Q: The target is flagellar protein FlaG from the TACK group, possibly a single domain of it: MLAVVVPIGGVILSQGLGETNELNQRLITTGPETSNSLREDLIFEHIRFEPKSDTVTISIRNIGTIQTSVDKITVVKMDTQEVIFSQSNLASLMMIKDSGDISFKADLPNATPEEWQDSYYSNSEYKISIITGRGNFFDTIARPFNT

The starting nanobody, numbered sequentially, is: DVQLVESGGGLVQAGGSLRLSCAASGFTFSDYNMYWGRQAPGKGREWVSGINDDGDIIAYASSVKGRFTISRDNAKNTLYLQMNNLKPEDTALYYCVKDINANVVILFPHYLPGYWGQGTQVTVSS

Predicted structure:
């Protein structure tokens, strides 16, 4: 069941504005590479938690004015702060206007079998974070099956 | 040396089916994500489908979802693509691709890292 519509403005803009402020301070001191970092912008178009497995699929789009490389993904269970997925060194290129999917298995050790439909995991919210090759963060909050 | 040998291509009428195979050697096949990619005449390469090392994470490009089925047999070091309800726009050189990552299946239009085979031609006549 796909039930999550990720509010682009609520999470991504809030995180993007915070990161933009830090990058603006760096731009004053570091120059053109900092300016390119301000041109990155990713949105989360869809997040699917597969009910009968431990699979997560993240659909994202590059809405910035520069190409971006997805370098790291993390998923954190927000009520417990458990890191249930983390992968670095992805170096996955997204050109301007590209959209695509990233799929992986989360660690769900408190469910037997390890499935998103288990109430321990399905009744929580998750912070999904992407770090780009330029070091920018893009985050969203997702809830399995419904918002 | 990594070797990826695709087979099973050919000429088929629209609405028909083909099954592609990829024989892999020169690496531990069961440790890697695998993909099918394709390149239509006069166009860039694009991802078609990806499958993780265990075969329990599968992804498809939207243009082929519901028509194509990726699978792997780790005991035979073989990757498969079952293509049903073929359309003229499926005409392309189809490539078997070895990923550099094992944990994440990525379908981005311009993410092209990995080792690509020589390809097998699929031609769908109208």
């Amino acid at each position: 069941m796909l039930a999550v519509v990720v509010p682009i403005g609520g999470v991504i803009l809030s995180q993007g504005l915070g990161e933009t402020n830090e990058l603006n301070q760096r731009l004053i001191t570091t120059g053109p590479e900092t300016s390119n970092s301000l041109r990155e912008d990713l949105i989360f178009e869809h997040i699917r938690f597969e009910p009968k497995s431990d699979t997560v699929t993240i659909s994202i789009r590059n809405i910035g004015t520069i190409q971006t490389s997805v370098d790291k993904i993390t998923v954190v269970k927000m009520d417990t702060q458990e890191v249930i997925f983390s992968q670095s060194n992805l170096a996955s290129l997204m050109m301007i206007k590209d959209s695509g999917d990233i799929s992986f298995k989360a660690d769900l050790p408190n469910a037997t079998p390890e499935e998103w439909q288990d109430s321990y995991y399905s009744n929580s919210e998750y912070k999904i974070s992407i770090i780009t090759g330029r070091g920018n963060f893009f985050d969203t909050i997702a809830r399995p099956f419904n918002t | 040396d990594v070797q990826l040998v695709e087979s099973g291509g050919g000429l088929v009428q629209a609405g028909g089916s083909l099954r592609l195979s990829c024989a892999a050697s020169g690496f531990t096949f069961s440790d890697y994500n695998m993909y099918w990619g394709r390149q239509a005449p006069g166009k860039g390469r694009e991802w078609v489908s990806g499958i993780n090392d265990d075969g329990d994470i599968i992804a498809y490009a939207s243009s082929v979802k519901g028509r194509f089925t990726i699978s792997r047999d780790n005991a035979k070091n073989t990757l498969y693509l079952q293509m049903n309800n073929l359309k003229p726009e499926d005409t392309a050189l189809y490539y078997c691709v070895k990923d550099i990552n094992a944990n994440v299946v990525i379908l981005f239009p311009h993410y092209l890292p990995g080792y690509w085979g020589q390809g097998t031609q699929v031609t769908v006549s109208s």

A: All structures and outcomes here are computed predictions, with no experimental check.

Q: The nanobody's Asp54, in CDR2, forms a salt bridge with FlaG's Lys105. Does p.Asp54Tyr leave binding better or worse than in the parent, the best design so far?

A: Neither; predicted binding is about equal, so the parent stays. Tyrosine only grazes Lys105, while the nanobody's Val104 gains contact with FlaG's Ile102 and Phe104. This bridge seems dispensable.

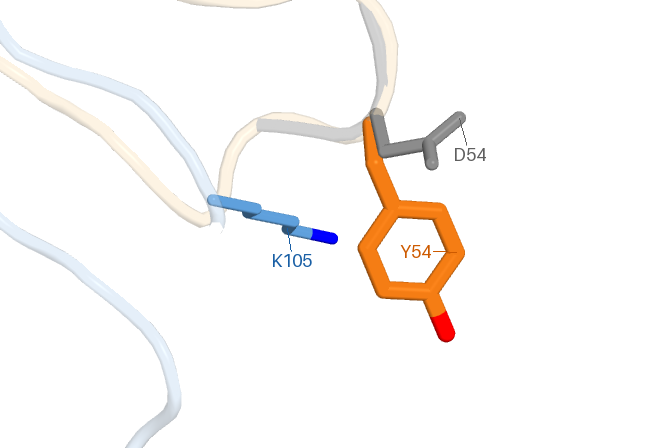
p.Asp54Tyr beside FlaG's Lys105, with the old side chain gray, the new one orange and target residues blue. Here and below, any dashes link polar atoms that lie close in one sampled model; only those that persist from model to model count as bonds in the text.

Q: Asp56 also bridges to FlaG's Lys105, and Val104, in CDR3, rests against FlaG's Phe85, Gln87 and Leu90. Would p.Asp56Ala with p.Val104Trp hurt?

A: Yes, it's predicted to hurt badly, and the model cannot place the nanobody reliably. Tryptophan may be too bulky here, though either mutation could be responsible.

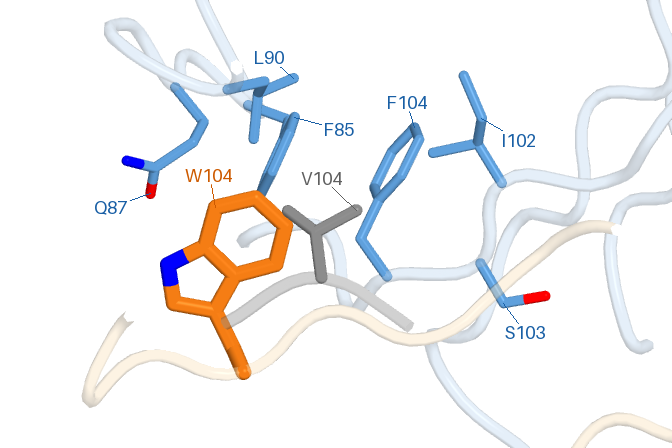
p.Val104Trp laid onto the parent's pose, near FlaG's Phe85, Gln87 and Leu90.

Q: Ile106 touches FlaG's Leu90 and Ser92; Phe108 nestles among its Ile60, Val70, Ser92, Met94, Gly100 and Ile102. Claim: p.Ile106Leu with p.Phe108Tyr binds about like the parent.

A: False; predicted binding is worse. Leucine trades Leu90 for Ile102, and tyrosine loses Ile60 and Val70. Its hydroxyl may suit this greasy pocket poorly, but the effects aren't separated.

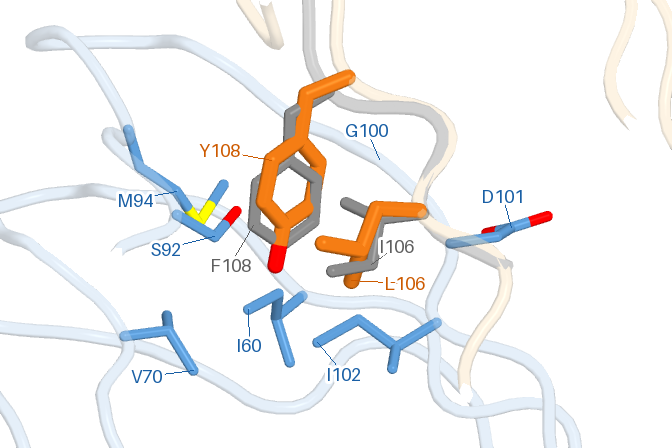
p.Ile106Leu and p.Phe108Tyr with FlaG's Ile60, Val70, Met94 and Ile102.

Q: Back to Val104, against FlaG's Phe85, Gln87 and Leu90. Say whether p.Val104Ile raises binding.

A: It doesn't; computed binding is flat, and valine stays. Isoleucine gives up Gln87 and reaches FlaG's Ile102 and Phe104, apparently an even exchange.

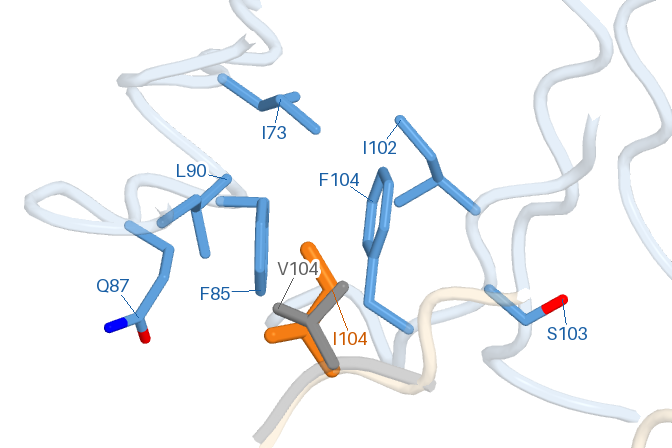
p.Val104Ile among FlaG's Phe85, Leu90, Ile102 and Phe104.

Q: Ile57, in CDR2, lies over FlaG's Ser103, Phe104 and Lys105, and Pro109, in CDR3, touches its Asp98. Is p.Ile57Tyr with p.Pro109Arg better or worse?

A: Worse, by prediction, with no dependable binding geometry. The ring may fit poorly against that target strand, but the mutations can't be judged separately.

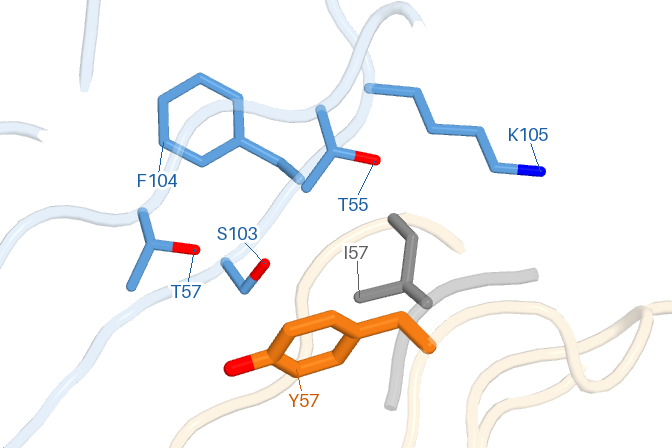
p.Ile57Tyr near FlaG's Ser103, Phe104 and Lys105.

Q: Would p.Pro109Lys alone, replacing the proline against FlaG's Asp98, hurt?

A: No, the model expects no real effect, and proline stays. Lysine just brushes Asp98 without forming a salt bridge, so its charge seems to earn nothing.

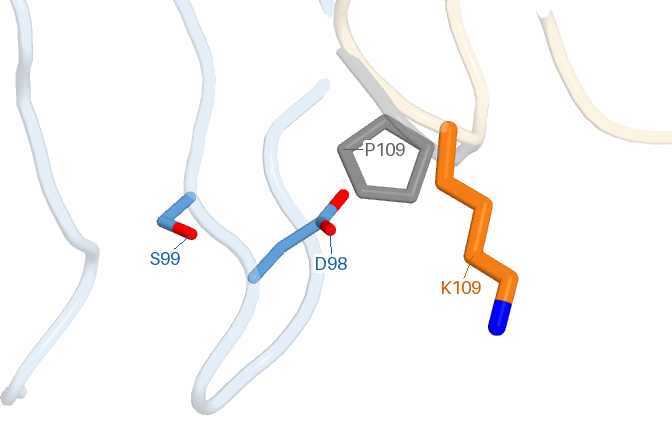
p.Pro109Lys beside FlaG's Asp98 and Ser99.

Q: Ile57 covers FlaG's Ser103 to Lys105. True or false: p.Ile57Glu binds about as well as the parent?

A: False; it's predicted to bind worse. The strand contacts disappear and glutamate ends up near FlaG's Glu50. Lost hydrophobic packing and charge repulsion probably both contribute.

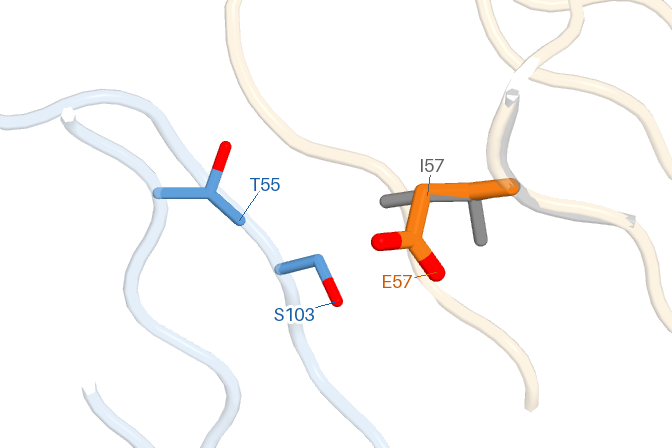
p.Ile57Glu with FlaG's Thr55 and Ser103, the parent laid onto the new pose.

Q: Next, p.Ile57Gly removes that same side chain, and p.Leu107Gln changes a residue whose backbone hydrogen-bonds to FlaG's Asp101. Does the pair raise binding?

A: It doesn't; it lowers predicted binding. Glutamine keeps the backbone bond, while glycine makes no lasting contact. That again suggests isoleucine's packing matters, though glutamine may share the blame.

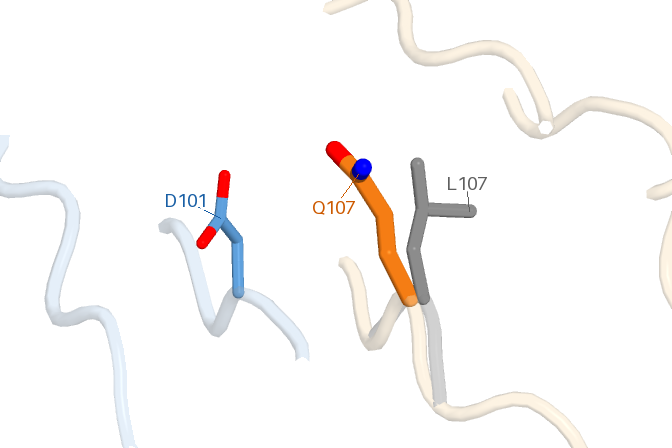
p.Leu107Gln beside FlaG's Asp101.

Q: Asp56 has its salt bridge to FlaG's Lys105. Tell me whether p.Asp56Ser is better or worse.

A: Better, in the prediction, and it becomes the parent. Serine hydrogen-bonds to Lys105 instead. With the nanobody's Asp54 already pairing with that lysine, a neutral partner may suffice and cost less to strip of water.

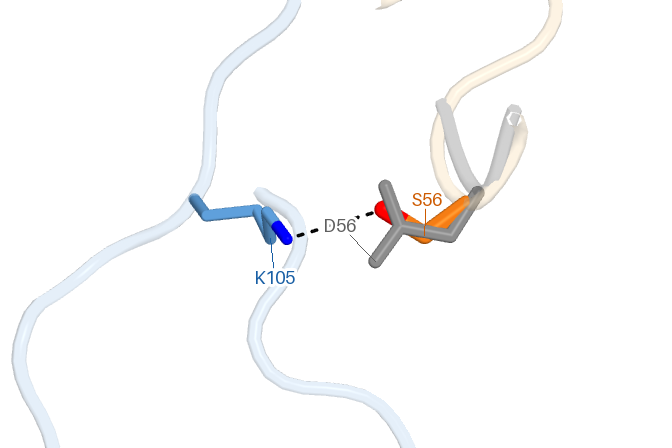
p.Asp56Ser beside FlaG's Lys105.

Q: Val105 and Leu107 pair backbone to backbone with FlaG's Ser103 and Asp101. Would p.Val105Arg with p.Leu107Phe hurt?

A: Yes, predicted binding falls sharply. Both backbone bonds survive, but Ser56 loses FlaG's Lys105, and Ile57 loses its Ser103 and Phe104. One of the larger side chains may push CDR2 away.

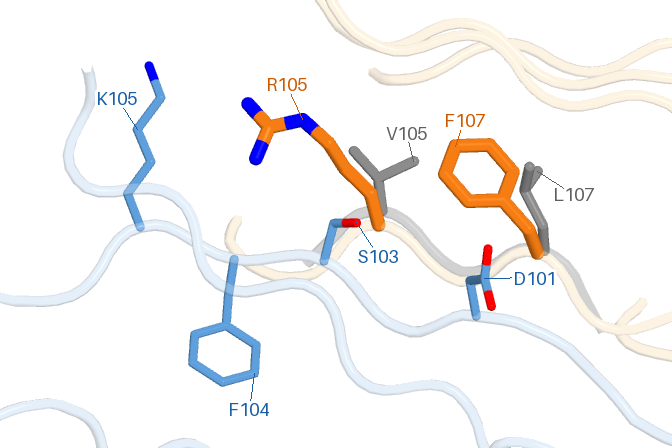
p.Val105Arg and p.Leu107Phe along FlaG's Asp101, Ser103 and Lys105.

Q: Phe108 fills FlaG's hydrophobic pocket, and Tyr111 leans on its Ser92. Claim: p.Phe108Asn with p.Tyr111Arg leaves binding about equal.

A: False; it's predicted to be far worse, and the docking becomes uncertain. Small, polar asparagine would probably leave the pocket unfilled, though arginine may also contribute.

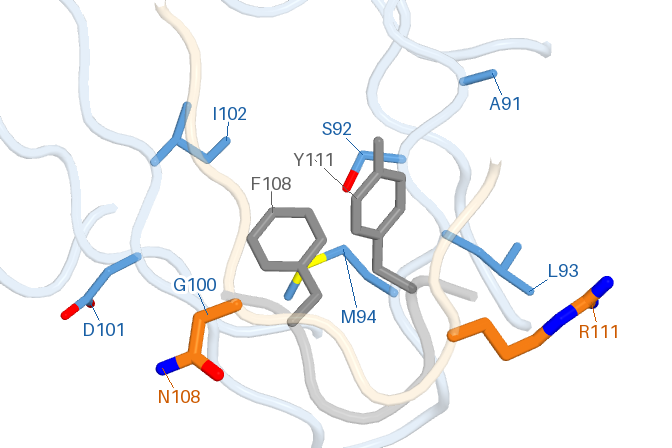
p.Phe108Asn and p.Tyr111Arg near FlaG's Ser92, Met94 and Ile102.

Q: In this parent, Ile106 only skims FlaG's Ser92, Asp101 and Ile102. Say whether p.Ile106Leu alone raises binding.

A: It doesn't; modelled binding drops. Leucine settles against Ile102, and Ile57 gains FlaG's Thr55, so contacts don't explain the loss. Isoleucine's branching near the backbone may better support an extended strand.

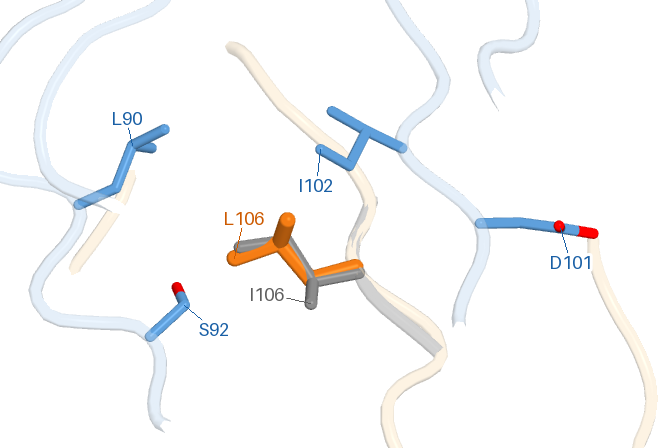
p.Ile106Leu among FlaG's Leu90, Ser92, Asp101 and Ile102.

Q: Val105 pairs with the backbone of FlaG's Ser103, and Tyr111 touches its Ser92. Is p.Val105Leu with p.Tyr111Trp better or worse?

A: Better, the model predicts, and both carry forward. Leucine keeps the backbone bond, and Ile57 gains FlaG's Thr55. Tryptophan spreads over FlaG's Ala91, Ser92 and Leu93 and hydrogen-bonds to Ser92. The broader ring plausibly helps, although its effect isn't isolated.

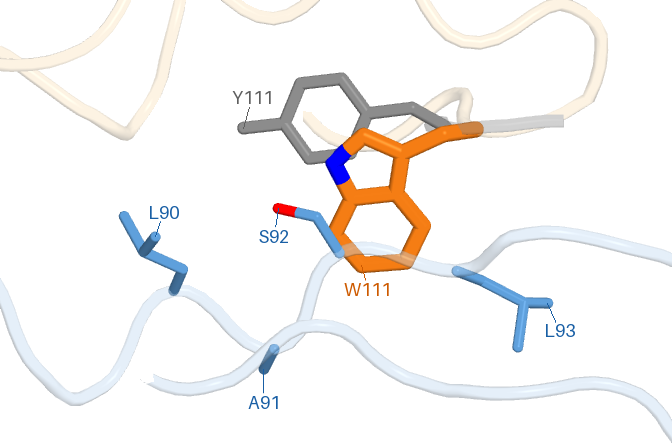
p.Tyr111Trp against FlaG's Ala91, Ser92 and Leu93.

Q: Ser56 hydrogen-bonds to FlaG's Lys105, and Leu105 to the backbone of its Ser103. Would p.Ser56Lys with p.Leu105Tyr hurt?

A: Yes, severely, according to the prediction. Tyrosine keeps the backbone bond and presses on Ser103, but lysine finds no stable partner. Ile57 loses FlaG's Ser103 and Phe104, and Trp111 its hydrogen bond. Repulsion between lysines or crowding by tyrosine could explain it.

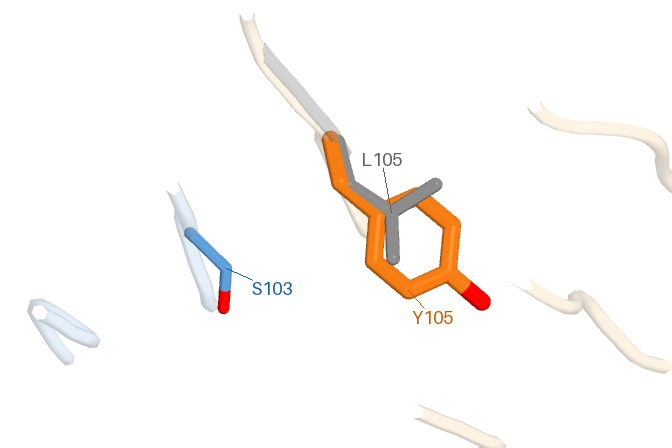
p.Leu105Tyr beside FlaG's Ser103.

Q: Take p.Leu105Tyr, at that Ser103 contact, with p.Phe108Thr in FlaG's pocket. About equal to the parent, true or false?

A: False; expected binding is much weaker, with no trustworthy placement. Threonine is probably too small to replace the ring, though tyrosine is also suspect.

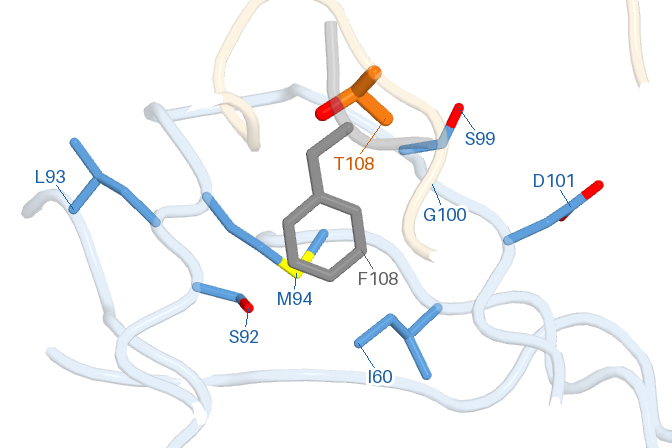
p.Phe108Thr near FlaG's Ile60, Met94 and Gly100.

Q: Leu107 bonds to the backbone of FlaG's Asp101, and Pro109 touches its Asp98 and Ser99. Does p.Leu107Phe with p.Pro109Glu raise binding?

A: It does, in the model, making this the parent. Phenylalanine keeps the backbone bond. Glutamate sits near the like-charged Asp98 but hydrogen-bonds to Ser99's backbone, including through its own backbone. The nanobody's Ile100 and Asn101 gain FlaG's Ala91, while Ile106 loses Ser92 and Phe108 loses Val70 and Ser92.

The new bonds may outweigh the repulsion, but neither mutation earns sole credit, and lysine showed that merely replacing proline wasn't enough. Phenylalanine's tolerance here also points to Arg105 as the earlier problem.

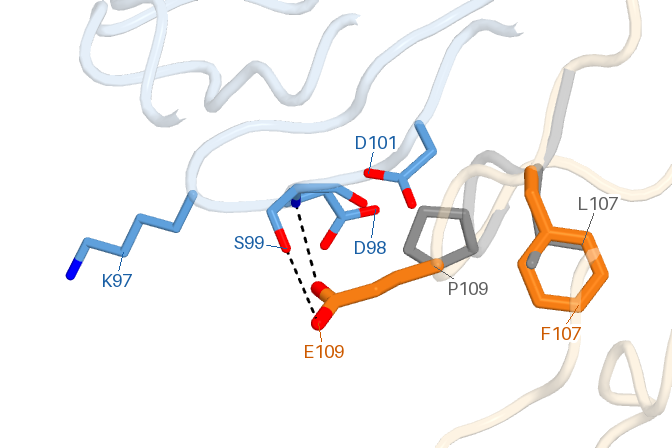
p.Leu107Phe and p.Pro109Glu along FlaG's Asp98, Ser99 and Asp101.

Q: Phe108 now contacts FlaG's Ile60, Leu93, Met94, Gly100 and Ile102, and Glu109 holds its Ser99 beside Asp98. Is p.Phe108Leu with p.Glu109Arg better or worse?

A: Far worse, by prediction. Leucine reaches only Met94 and Gly100, and arginine keeps only the backbone-to-backbone bond. Val104 and Ile106 gain contacts, but Ile100 and Asn101 release FlaG's Ala91. An underfilled pocket is a likely cause, perhaps alongside glutamate's removal.

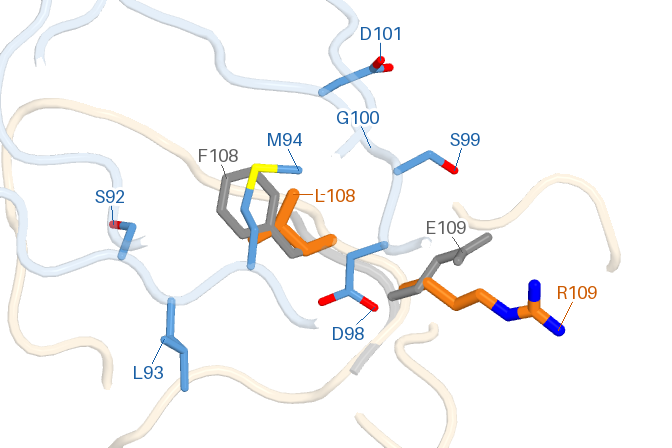
p.Phe108Leu and p.Glu109Arg near FlaG's Met94, Asp98, Ser99 and Gly100.

Q: Which design is best overall?

A: The one carrying p.Asp56Ser, p.Val105Leu, p.Leu107Phe, p.Pro109Glu and p.Tyr111Trp. It has a confidently modelled interface and is predicted to bind far better than the start: DVQLVESGGGLVQAGGSLRLSCAASGFTFSDYNMYWGRQAPGKGREWVSGINDDGSIIAYASSVKGRFTISRDNAKNTLYLQMNNLKPEDTALYYCVKDINANVLIFFEHWLPGYWGQGTQVTVSS

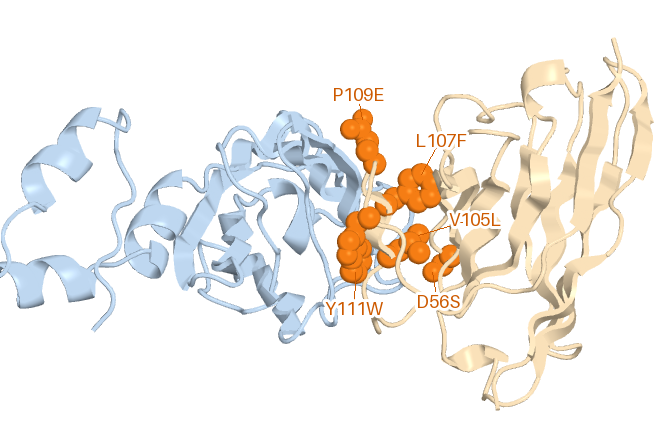
The final complex, with FlaG pale blue, the nanobody pale orange and mutated side chains as orange spheres.

Q: What does FlaG want from a binder?

A: The predictions favor a CDR3 whose positions 105, 107 and 109 pair with the backbone of FlaG's Ser103, Asp101 and Ser99, with Phe108 filling the hydrophobic pocket. The best combination has leucine at 105, phenylalanine at 107, glutamate at 109 and tryptophan at 111, over FlaG's Ala91 to Leu93. Isoleucine suits 57 and 106, valine or isoleucine 104, and serine 56. The nanobody's Asn103 and His110, never varied, hydrogen-bond to FlaG's Gln87 and Asp98.

They disfavor leucine at 106 and glutamate at 57. On evidence from paired mutations only, they also disfavor replacing Phe108 or Ile57 with the other residues tried, tryptophan at 104, arginine or tyrosine at 105, and lysine at 56. A positive charge facing FlaG's Asp98 brings no predicted gain.